The target was the bacterial multiple antibiotic resistance protein MarA.

Target sequence: MSRRNTDAITIHSILDWIEDNLESPLSLEKVSERSGYSKWHLQRMFKKETGHSLGQYIRSRKMTEIAQKAEGK

Starting nanobody, numbered sequentially along the chain: EVQLVESGGGLVQPGGSLRLSCAASGRTDGTISLGWYRQAPGKGRELVAGIRPLVGLIGYADSVKGRFTISRDNAKNTLYLQMNSLRPEDTAVYYCAFRIRRRVGGGSITFIYWGQGTLVTVSS

Folding the sequences together gives this model.
Amino acid sequence: MSRRNTDAITIHSILDWIEDNLESPLSLEKVSERSGYSKWHLQRMFKKETGHSLGQYIRSRKMTEIAQKAEGK
Amino acid sequence: EVQLVESGGGLVQPGGSLRLSCAASGRTDGTISLGWYRQAPGKGRELVAGIRPLVGLIGYADSVKGRFTISRDNAKNTLYLQMNSLRPEDTAVYYCAFRIRRRVGGGSITFIYWGQGTLVTVSS
């Protein structure tokens, strides 16, 4: 069994950081640099833990934020 | 505003159990993560266990996996940490935290709410 016991907690922390930084320049490269994991490892780990693509998650969250700003609330 | 109140800490012998509670009051809609953190004397605060409702992720720090269980009672708006097989190195102040995304003006902001902390001491 090669999966680390900390993968889920690592993804949890990464997602918290992403949500805290949606209004900054945010990219998969930046997440990789911040976390110390390669882009490939992050994407594999995220997909394994959640069933979803990390890159798509980041893009979707940024697009949602852009739409909310355009509403002018 | 959201207020979090932890309870359930105390002095316990190694091998014992405690259940921590974190009662939330106020508006908690929009919660994107909930978690228990701990801070031992002279150390930084570390995430022990967390829940992300939107993606269905529950995670534990390696040091507590298999011994601690995080759970949530939505009806009581309360987060729990069941701590079994306690060890001296689990001695710390335990904090709960909720991250809540809210619309503010022309955008969204993530607010982080912390409880006051509850002390857990594991000593023979």
């Amino acid at each position: 069994m090669s999966r680390r016991n900390t993968d889920a907690i690592t993804i949890h922390s990464i997602l918290d950081w992403i949500e805290d930084n949606l209004e900054s320049p945010l990219s998969l490269e930046k997440v990789s640099e911040r976390s110390g994991y390669s882009k490939w490892h992050l994407q594999r780990m995220f997909k394994k833990e959640t069933g979803h693509s990390l890159g798509q998650y980041i893009r979707s969250r940024k697009m949602t934020e852009i739409a909310q700003k355009a509403e002018g609330k | 505003e959201v207020q979090l109140v932890e309870s359930g800490g105390g002095l316990v012998q190694p091998g014992g159990s405690l259940r921590l509670s974190c009662a939330a009051s106020g508006r908690t809609d929009g919660t994107i993560s909930l978690g228990w953190y701990r801070q031992a004397p002279g150390k930084g605060r570390e995430l022990v266990a967390g829940i992300r409702p939107l993606v269905g992720l529950i995670g534990y720090a390696d040091s507590v996996k298999g011994r601690f269980t995080i759970s949530r009672d939505n009806a009581k708006n309360t987060l729990y940490l069941q701590m079994n097989s306690l060890r001296p190195e689990d001695t710390a102040v335990y904090y709960c935290a909720f991250r809540i995304r809210r619309r503010v003006g022309g955008g969204s902001i993530t607010f982080i709410y912390w409880g006051q902390g509850t002390l857990v001491t594991v000593s023979s």

All structures and outcomes here were computed rather than measured, with each edit's effect inferred from a prediction of the complex.

The first round tried Ser108Pro in CDR3, and the variant was predicted to bind on par with the starting design, which remained the incumbent. Serine had hydrogen-bonded to the target's Gln68 and, through its backbone, to Glu65. Proline only rested against Glu65, so those bonds seemed dispensable.

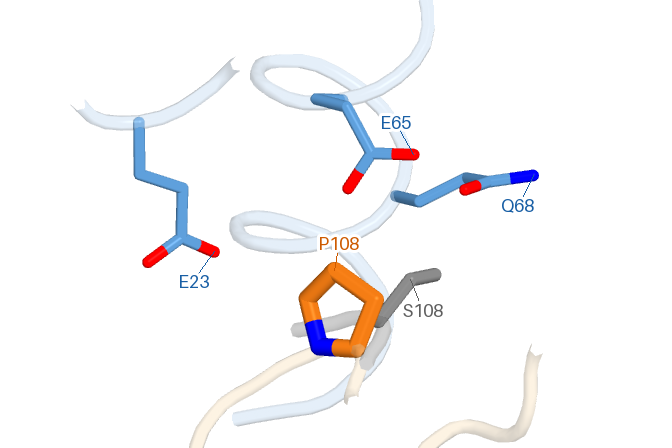
Ser108Pro near the target's Glu23, Glu65 and Gln68, with the old side chain gray, the new one orange and target residues blue. Dashes in these pictures mark polar contacts in a single prediction; some don't hold up in repeat predictions, and the text doesn't count them.

For Leu34Ile in CDR1, the predicted binding call was no change, and leucine stayed. Both isomers only grazed the target's His12. The binder's Arg52 picked up a hydrogen bond to the His12 backbone, without evident benefit.

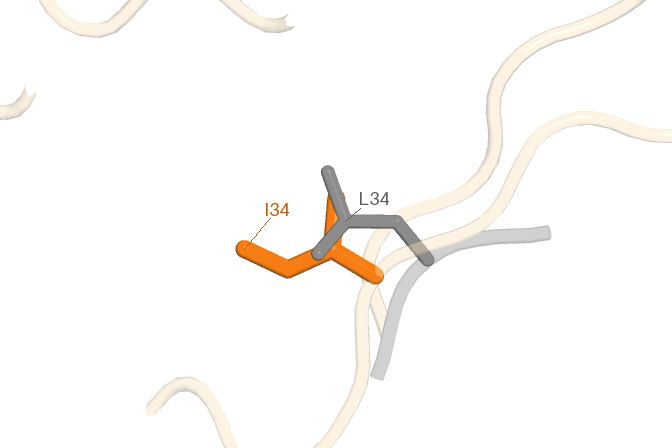
Leu34Ile, with no target residue close enough to draw.

Next came Leu34Asn with the CDR2 edits Leu57Phe and Gly59Arg. This variant was modelled to bind less strongly than the incumbent and was dropped. Leu57 had nestled against the target's Ala8, Ile11, His12 and Glu49, with Gly59 skimming Ala8 and Ile9. Larger side chains may have crowded that patch, but the variant had no reliable placement in which to check.

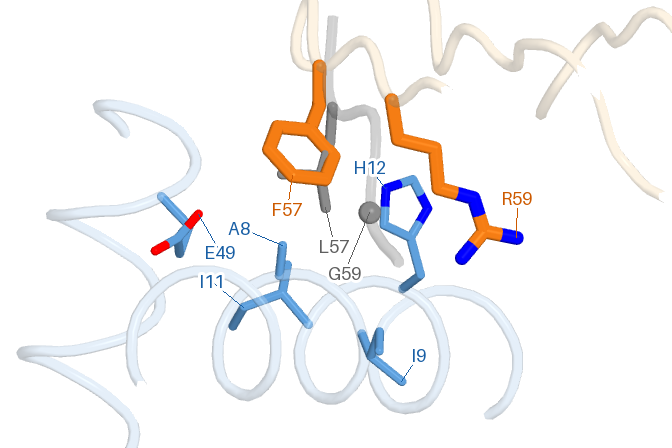
Leu57Phe and Gly59Arg with the target's Ala8, Ile9, Ile11, His12 and Glu49.

When Gly50Thr, Leu57Ser and Ser108Asp went into the binder, predicted affinity fell, and none was kept. The docking was again uncertain. Serine would remove most of Leu57's nonpolar surface, threonine would add bulk near the target's Ile9 and His12, and aspartate would put negative charge near its Glu65. Any of these could have contributed.

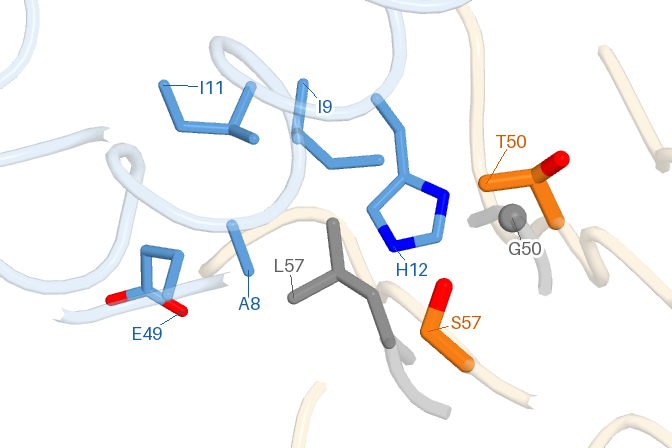
Leu57Ser and Gly50Thr with the target's Ala8, Ile9, Ile11, His12 and Glu49.

The Arg52Tyr, Leu54Arg and Gly106Arg variant was expected to bind far more strongly, and it became the incumbent. In CDR2, Arg52 had lain against the target's His12 and Leu15 and formed a salt bridge with Asp16. Tyrosine spread across all of these and Glu19, hydrogen-bonding to Asp16 and to the backbone of Leu15 and Asp16. Where Leu54 had made no steady contact, arginine reached the target's Tyr57 and Arg61, despite sharing the latter's charge. Arg106 gave up glycine's backbone bonds to the target's Lys69 and Lys73. Broader CDR2 packing was a plausible explanation, though no edit was tested alone.

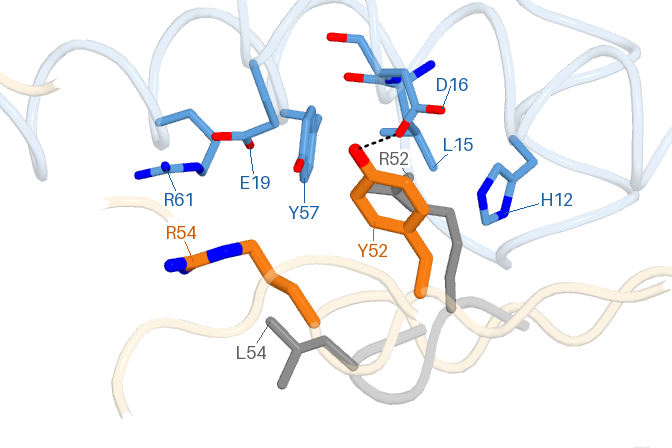
Arg52Tyr and Leu54Arg with the target's His12, Leu15, Asp16, Glu19, Tyr57 and Arg61.

For Ser33Thr in CDR1, the computed call was a large loss of binding, so serine stayed. It had sat at the edge of contact with the target's His12 and Asp16, and the variant could not be placed with confidence. Such light contact did not explain the size of the loss, though threonine's extra methyl may have lacked room.

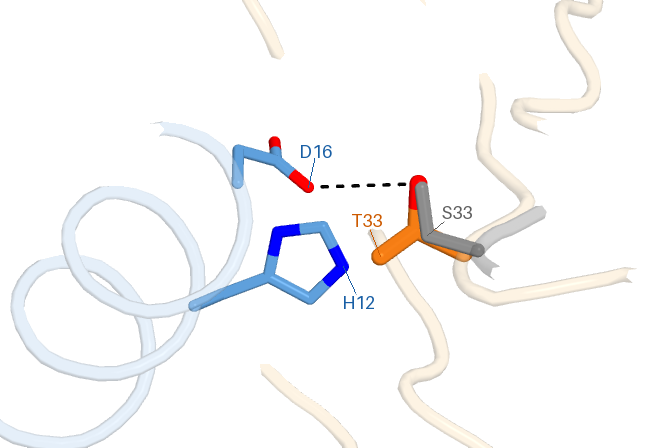
Ser33Thr beside the target's His12 and Asp16.

With Gly50Arg, the binder was predicted to hold the target less strongly, and the edit was discarded. Glycine had just brushed the target's His12, whereas arginine pressed against it and formed a salt bridge with Asp16. Meanwhile the binder's Leu47 lost His12, and Tyr52 lost its hydrogen bonds to Asp16. The new side chain seemed to gain its contacts at its neighbors' expense.

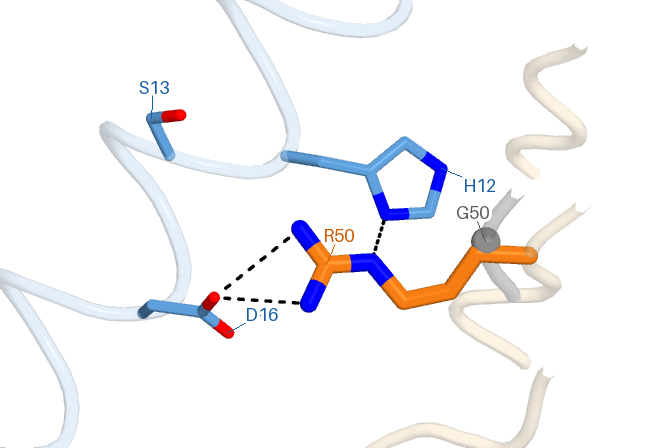
Gly50Arg with the target's His12, Ser13 and Asp16.

Putting Gly107His and Ser108Lys into CDR3 left predicted affinity about level, and the incumbent stood. Histidine turned a faint contact with the target's Glu23 into a hydrogen bond. Lysine kept the backbone bond that Ser108 now made to Glu23 and also reached Glu65 and Gln68. The binder's Tyr52 again lost its bonds to Asp16, which may have offset these additions.

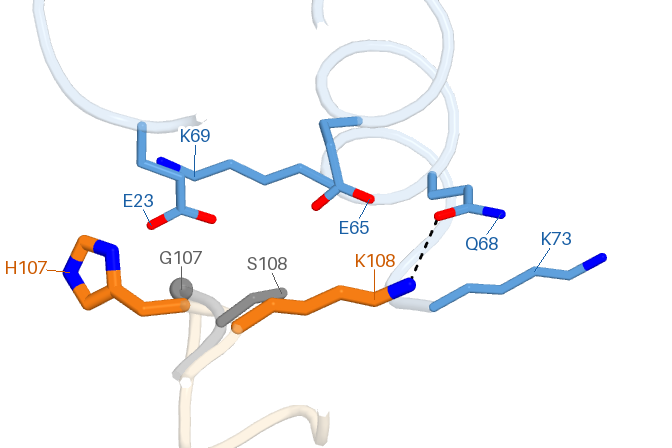
Ser108Lys and Gly107His with the target's Glu23, Glu65, Gln68, Lys69 and Lys73.

The Leu57Lys variant was expected to show far weaker binding than the incumbent and was set aside. Lysine might have looked a good partner for the target's Glu49, but leucine also covered Ala8, Ile11 and His12, and no dependable pose emerged without it. This single edit suggested that the patch needed a nonpolar side chain more than a complementary charge.

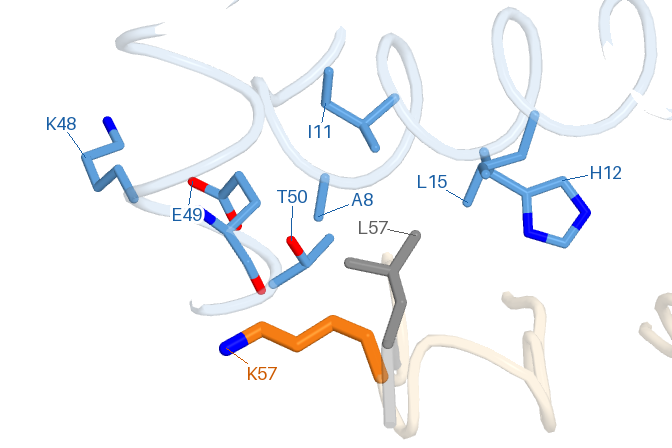
Leu57Lys, laid onto the earlier design's pose, with the target's Ala8, Ile11, His12, Leu15, Lys48, Glu49 and Thr50.

For Tyr52Lys, Leu57Tyr and Arg99Gln together, the predicted call was a large loss, and all were rejected. They removed the ring lying over the target's His12 and Leu15, the leucine against Ile11, and the CDR3 arginine's salt bridges to Asp16 and Asp20. With no trustworthy pose and several anchors changed at once, the blame could not be divided.

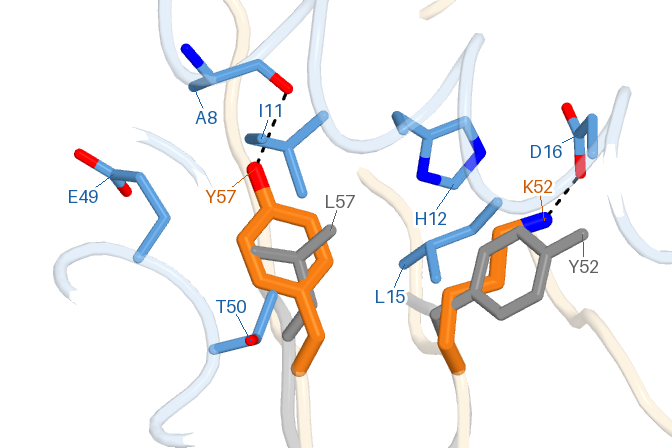
Leu57Tyr and Tyr52Lys with the target's Ala8, Ile11, His12, Leu15, Asp16, Glu49 and Thr50.

A variant carrying Tyr52His, Gly59Leu and Ser108Gln was computed to bind less strongly and went no further. Of tyrosine's contacts, histidine retained only the target's Leu15. Leu59 settled on Ala8 and His12, but the binder's Leu57 came away from Ala8 and Ile11, and Leu47 from Ile9. Gln108 preserved the backbone bond to the target's Glu23. A smaller ring at 52, crowding at 59, or both could have been responsible.

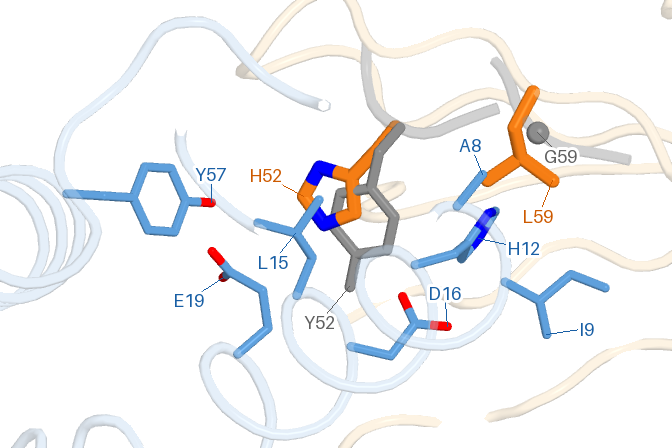
Tyr52His and Gly59Leu with the target's Ala8, Ile9, His12, Leu15, Asp16, Glu19 and Tyr57.

When Ile58Glu in CDR2 was combined with Ser108Pro, modelled affinity dropped, and the incumbent was retained. Position 58 hardly met the target's Ala8 in either form. Proline, which has no backbone NH, lost the bond to the target's Glu23. It had been tolerated in the first round, but in a different background, so the cause remained open.

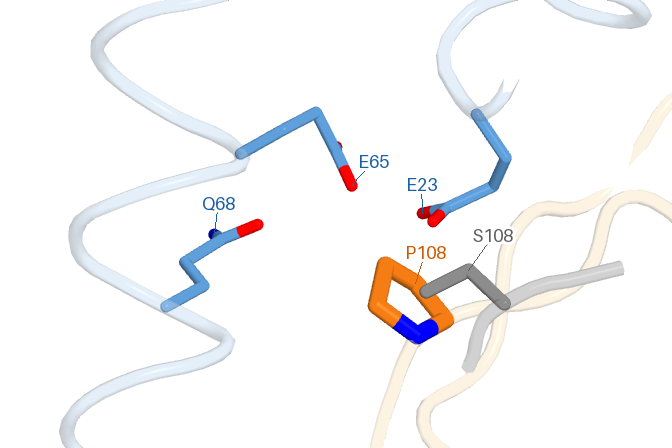
Ser108Pro near the target's Glu23, Glu65 and Gln68.

The Gly59Ser and Thr110Asn variant was predicted to show stronger binding, and both edits were carried forward. Serine made real contact with the target's Ala8 and Ile9, which glycine had only skimmed, and was apparently small enough to fit. In CDR3, asparagine converted threonine's marginal contacts into hydrogen bonds with the target's Asp20 and the Glu19 backbone. The binder's Arg103 also gained a salt bridge to Glu65 and contact with Gln68. Either edit, or both, could have supplied the gain.

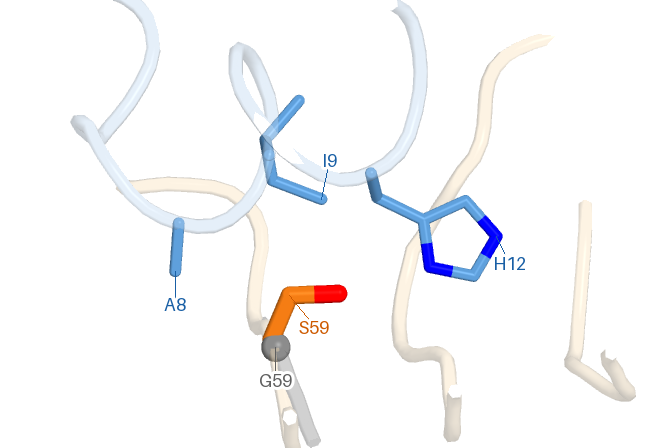
Gly59Ser beside the target's Ala8, Ile9 and His12.

For Arg106Tyr with Gly107Ser, the computed binding call was no change, and neither was adopted. Arginine had only grazed the target's Lys69, while tyrosine leaned on Lys73. Position 107 stayed at the fringe of Glu23, and the binder's Arg103 lost its new contacts. This stretch of CDR3 seemed able to trade contacts at little cost.

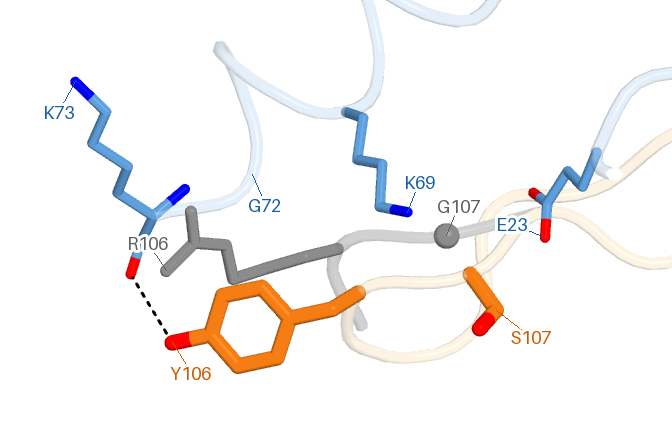
Arg106Tyr and Gly107Ser with the target's Glu23, Lys69, Gly72 and Lys73.

With Ile32Tyr in CDR1, the binder was modelled to bind more strongly, making this the new incumbent. Tyrosine kept isoleucine's packing against the target's Glu19 and added a hydrogen bond to Asp20, something a purely nonpolar side chain could not offer. The binder's Ser33 gained hydrogen bonds to His12 and Asp16, and Arg54 a salt bridge to Glu19. These apparently outweighed the hydrogen bonds lost from Tyr52 to Asp16 and from Arg101 to the Glu19 backbone.

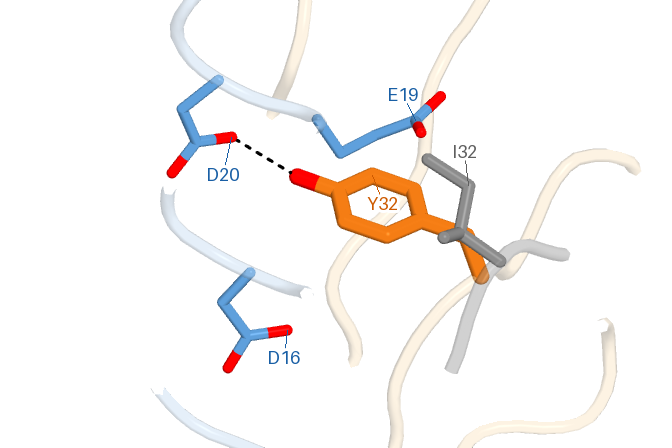
Ile32Tyr with the target's Asp16, Glu19 and Asp20.

When Ile51Thr went into CDR2, predicted affinity held, and isoleucine stayed. Neither residue did more than brush the target's His12, so the added polarity probably had little to act on. The binder's Arg106 lost a contact with the target's Lys73 at no apparent cost.

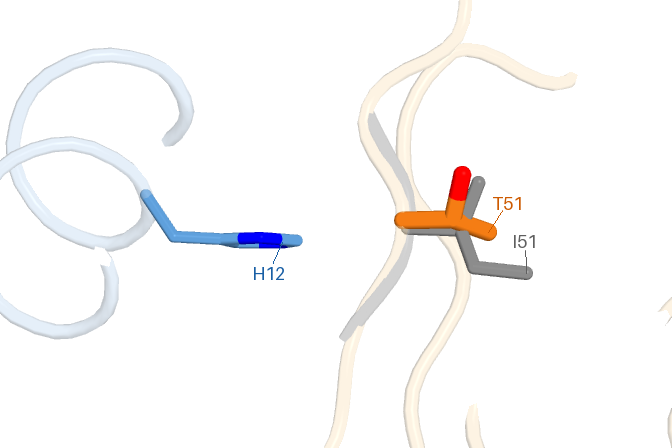
Ile51Thr near the target's His12.

The Gly50Asp variant was expected to show far weaker binding and was not kept. Aspartate packed and hydrogen-bonded against the target's His12, and the binder's Tyr52 regained its bonds to Asp16. However, Ser33 lost its bonds to His12 and Asp16, and Tyr32 its bond to Asp20. Since arginine had also hurt here, lack of room was the likelier common cause, perhaps compounded by negative charge near Asp16.

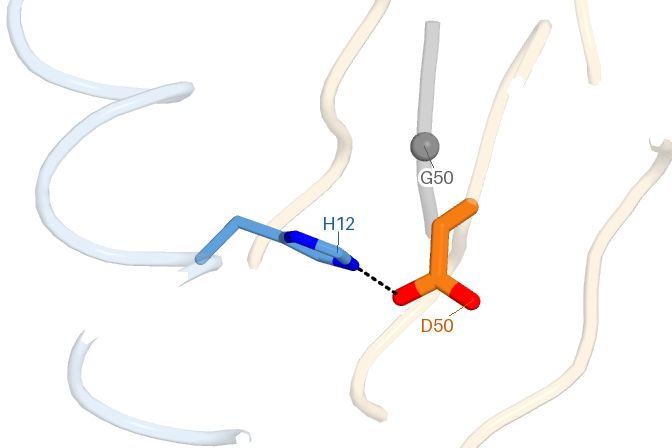
Gly50Asp beside the target's His12.

For Ser108Asn, the predicted call was no change in binding, and the incumbent stood. Serine by now only grazed the target's Glu23 and Glu65, and asparagine added a hydrogen bond to Glu65. The binder's Asp62 and Arg106 lost contact with the target's Thr6 and Lys73, respectively. As with the earlier lone edit at 108, bonding there seemed to matter little.

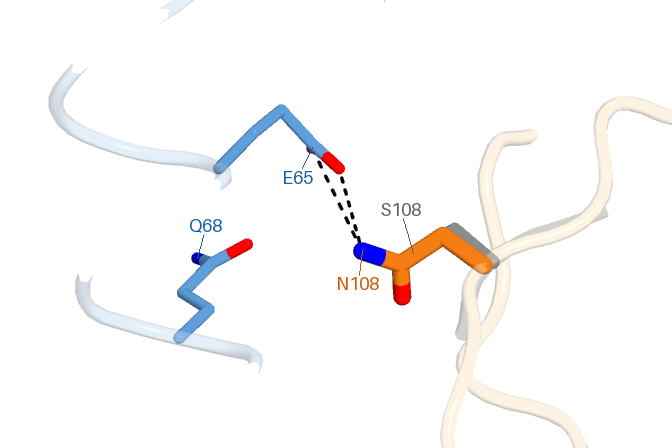
Ser108Asn with the target's Glu65 and Gln68.

The best design overall carried Ile32Tyr, Arg52Tyr, Leu54Arg, Gly59Ser, Gly106Arg and Thr110Asn. It was predicted to bind far better than the starting nanobody, with a confidently modelled interface.

Final sequence: EVQLVESGGGLVQPGGSLRLSCAASGRTDGTYSLGWYRQAPGKGRELVAGIYPRVGLISYADSVKGRFTISRDNAKNTLYLQMNSLRPEDTAVYYCAFRIRRRVGRGSINFIYWGQGTLVTVSS

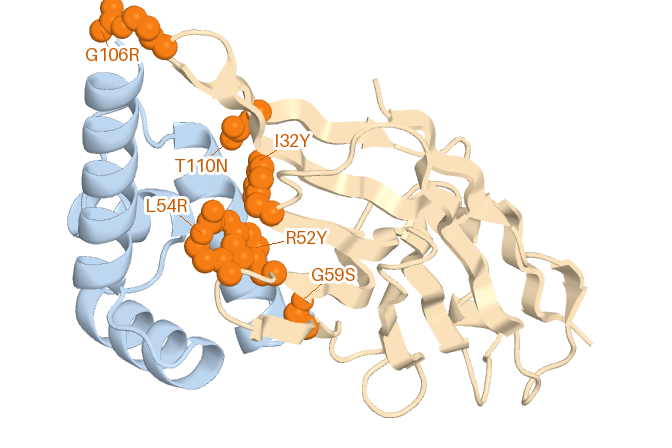
The whole final complex, with the target pale blue, the binder pale orange and side chains that differ from the start as orange spheres.

Taken together, the predictions favored a binder that covered the target's helix from Ala8 to Asp20. On the more nonpolar part, they favored the binder's Leu57 against Ala8 and Ile11, framework Leu47 against Ile9 and His12, and Tyr52 across His12, Leu15 and Asp16. Around the acidic Asp16, Glu19 and Asp20, they favored hydrogen-bond donors and positive charges from Tyr32, Ser33, Arg54, Arg99, Arg101 and Asn110. Tyr32 was the only improvement isolated by a single edit, while Leu47 and Arg101 were never varied.

The predictions also favored small residues near the target's His12: glycine at binder position 50, serine at 33 and, less certainly, serine at 59. The things to avoid were a charged side chain at 50, even one that made new contacts, lysine in place of Leu57, and even an extra methyl at 33. Adding contacts from binder positions 106 to 108 offered little predicted return.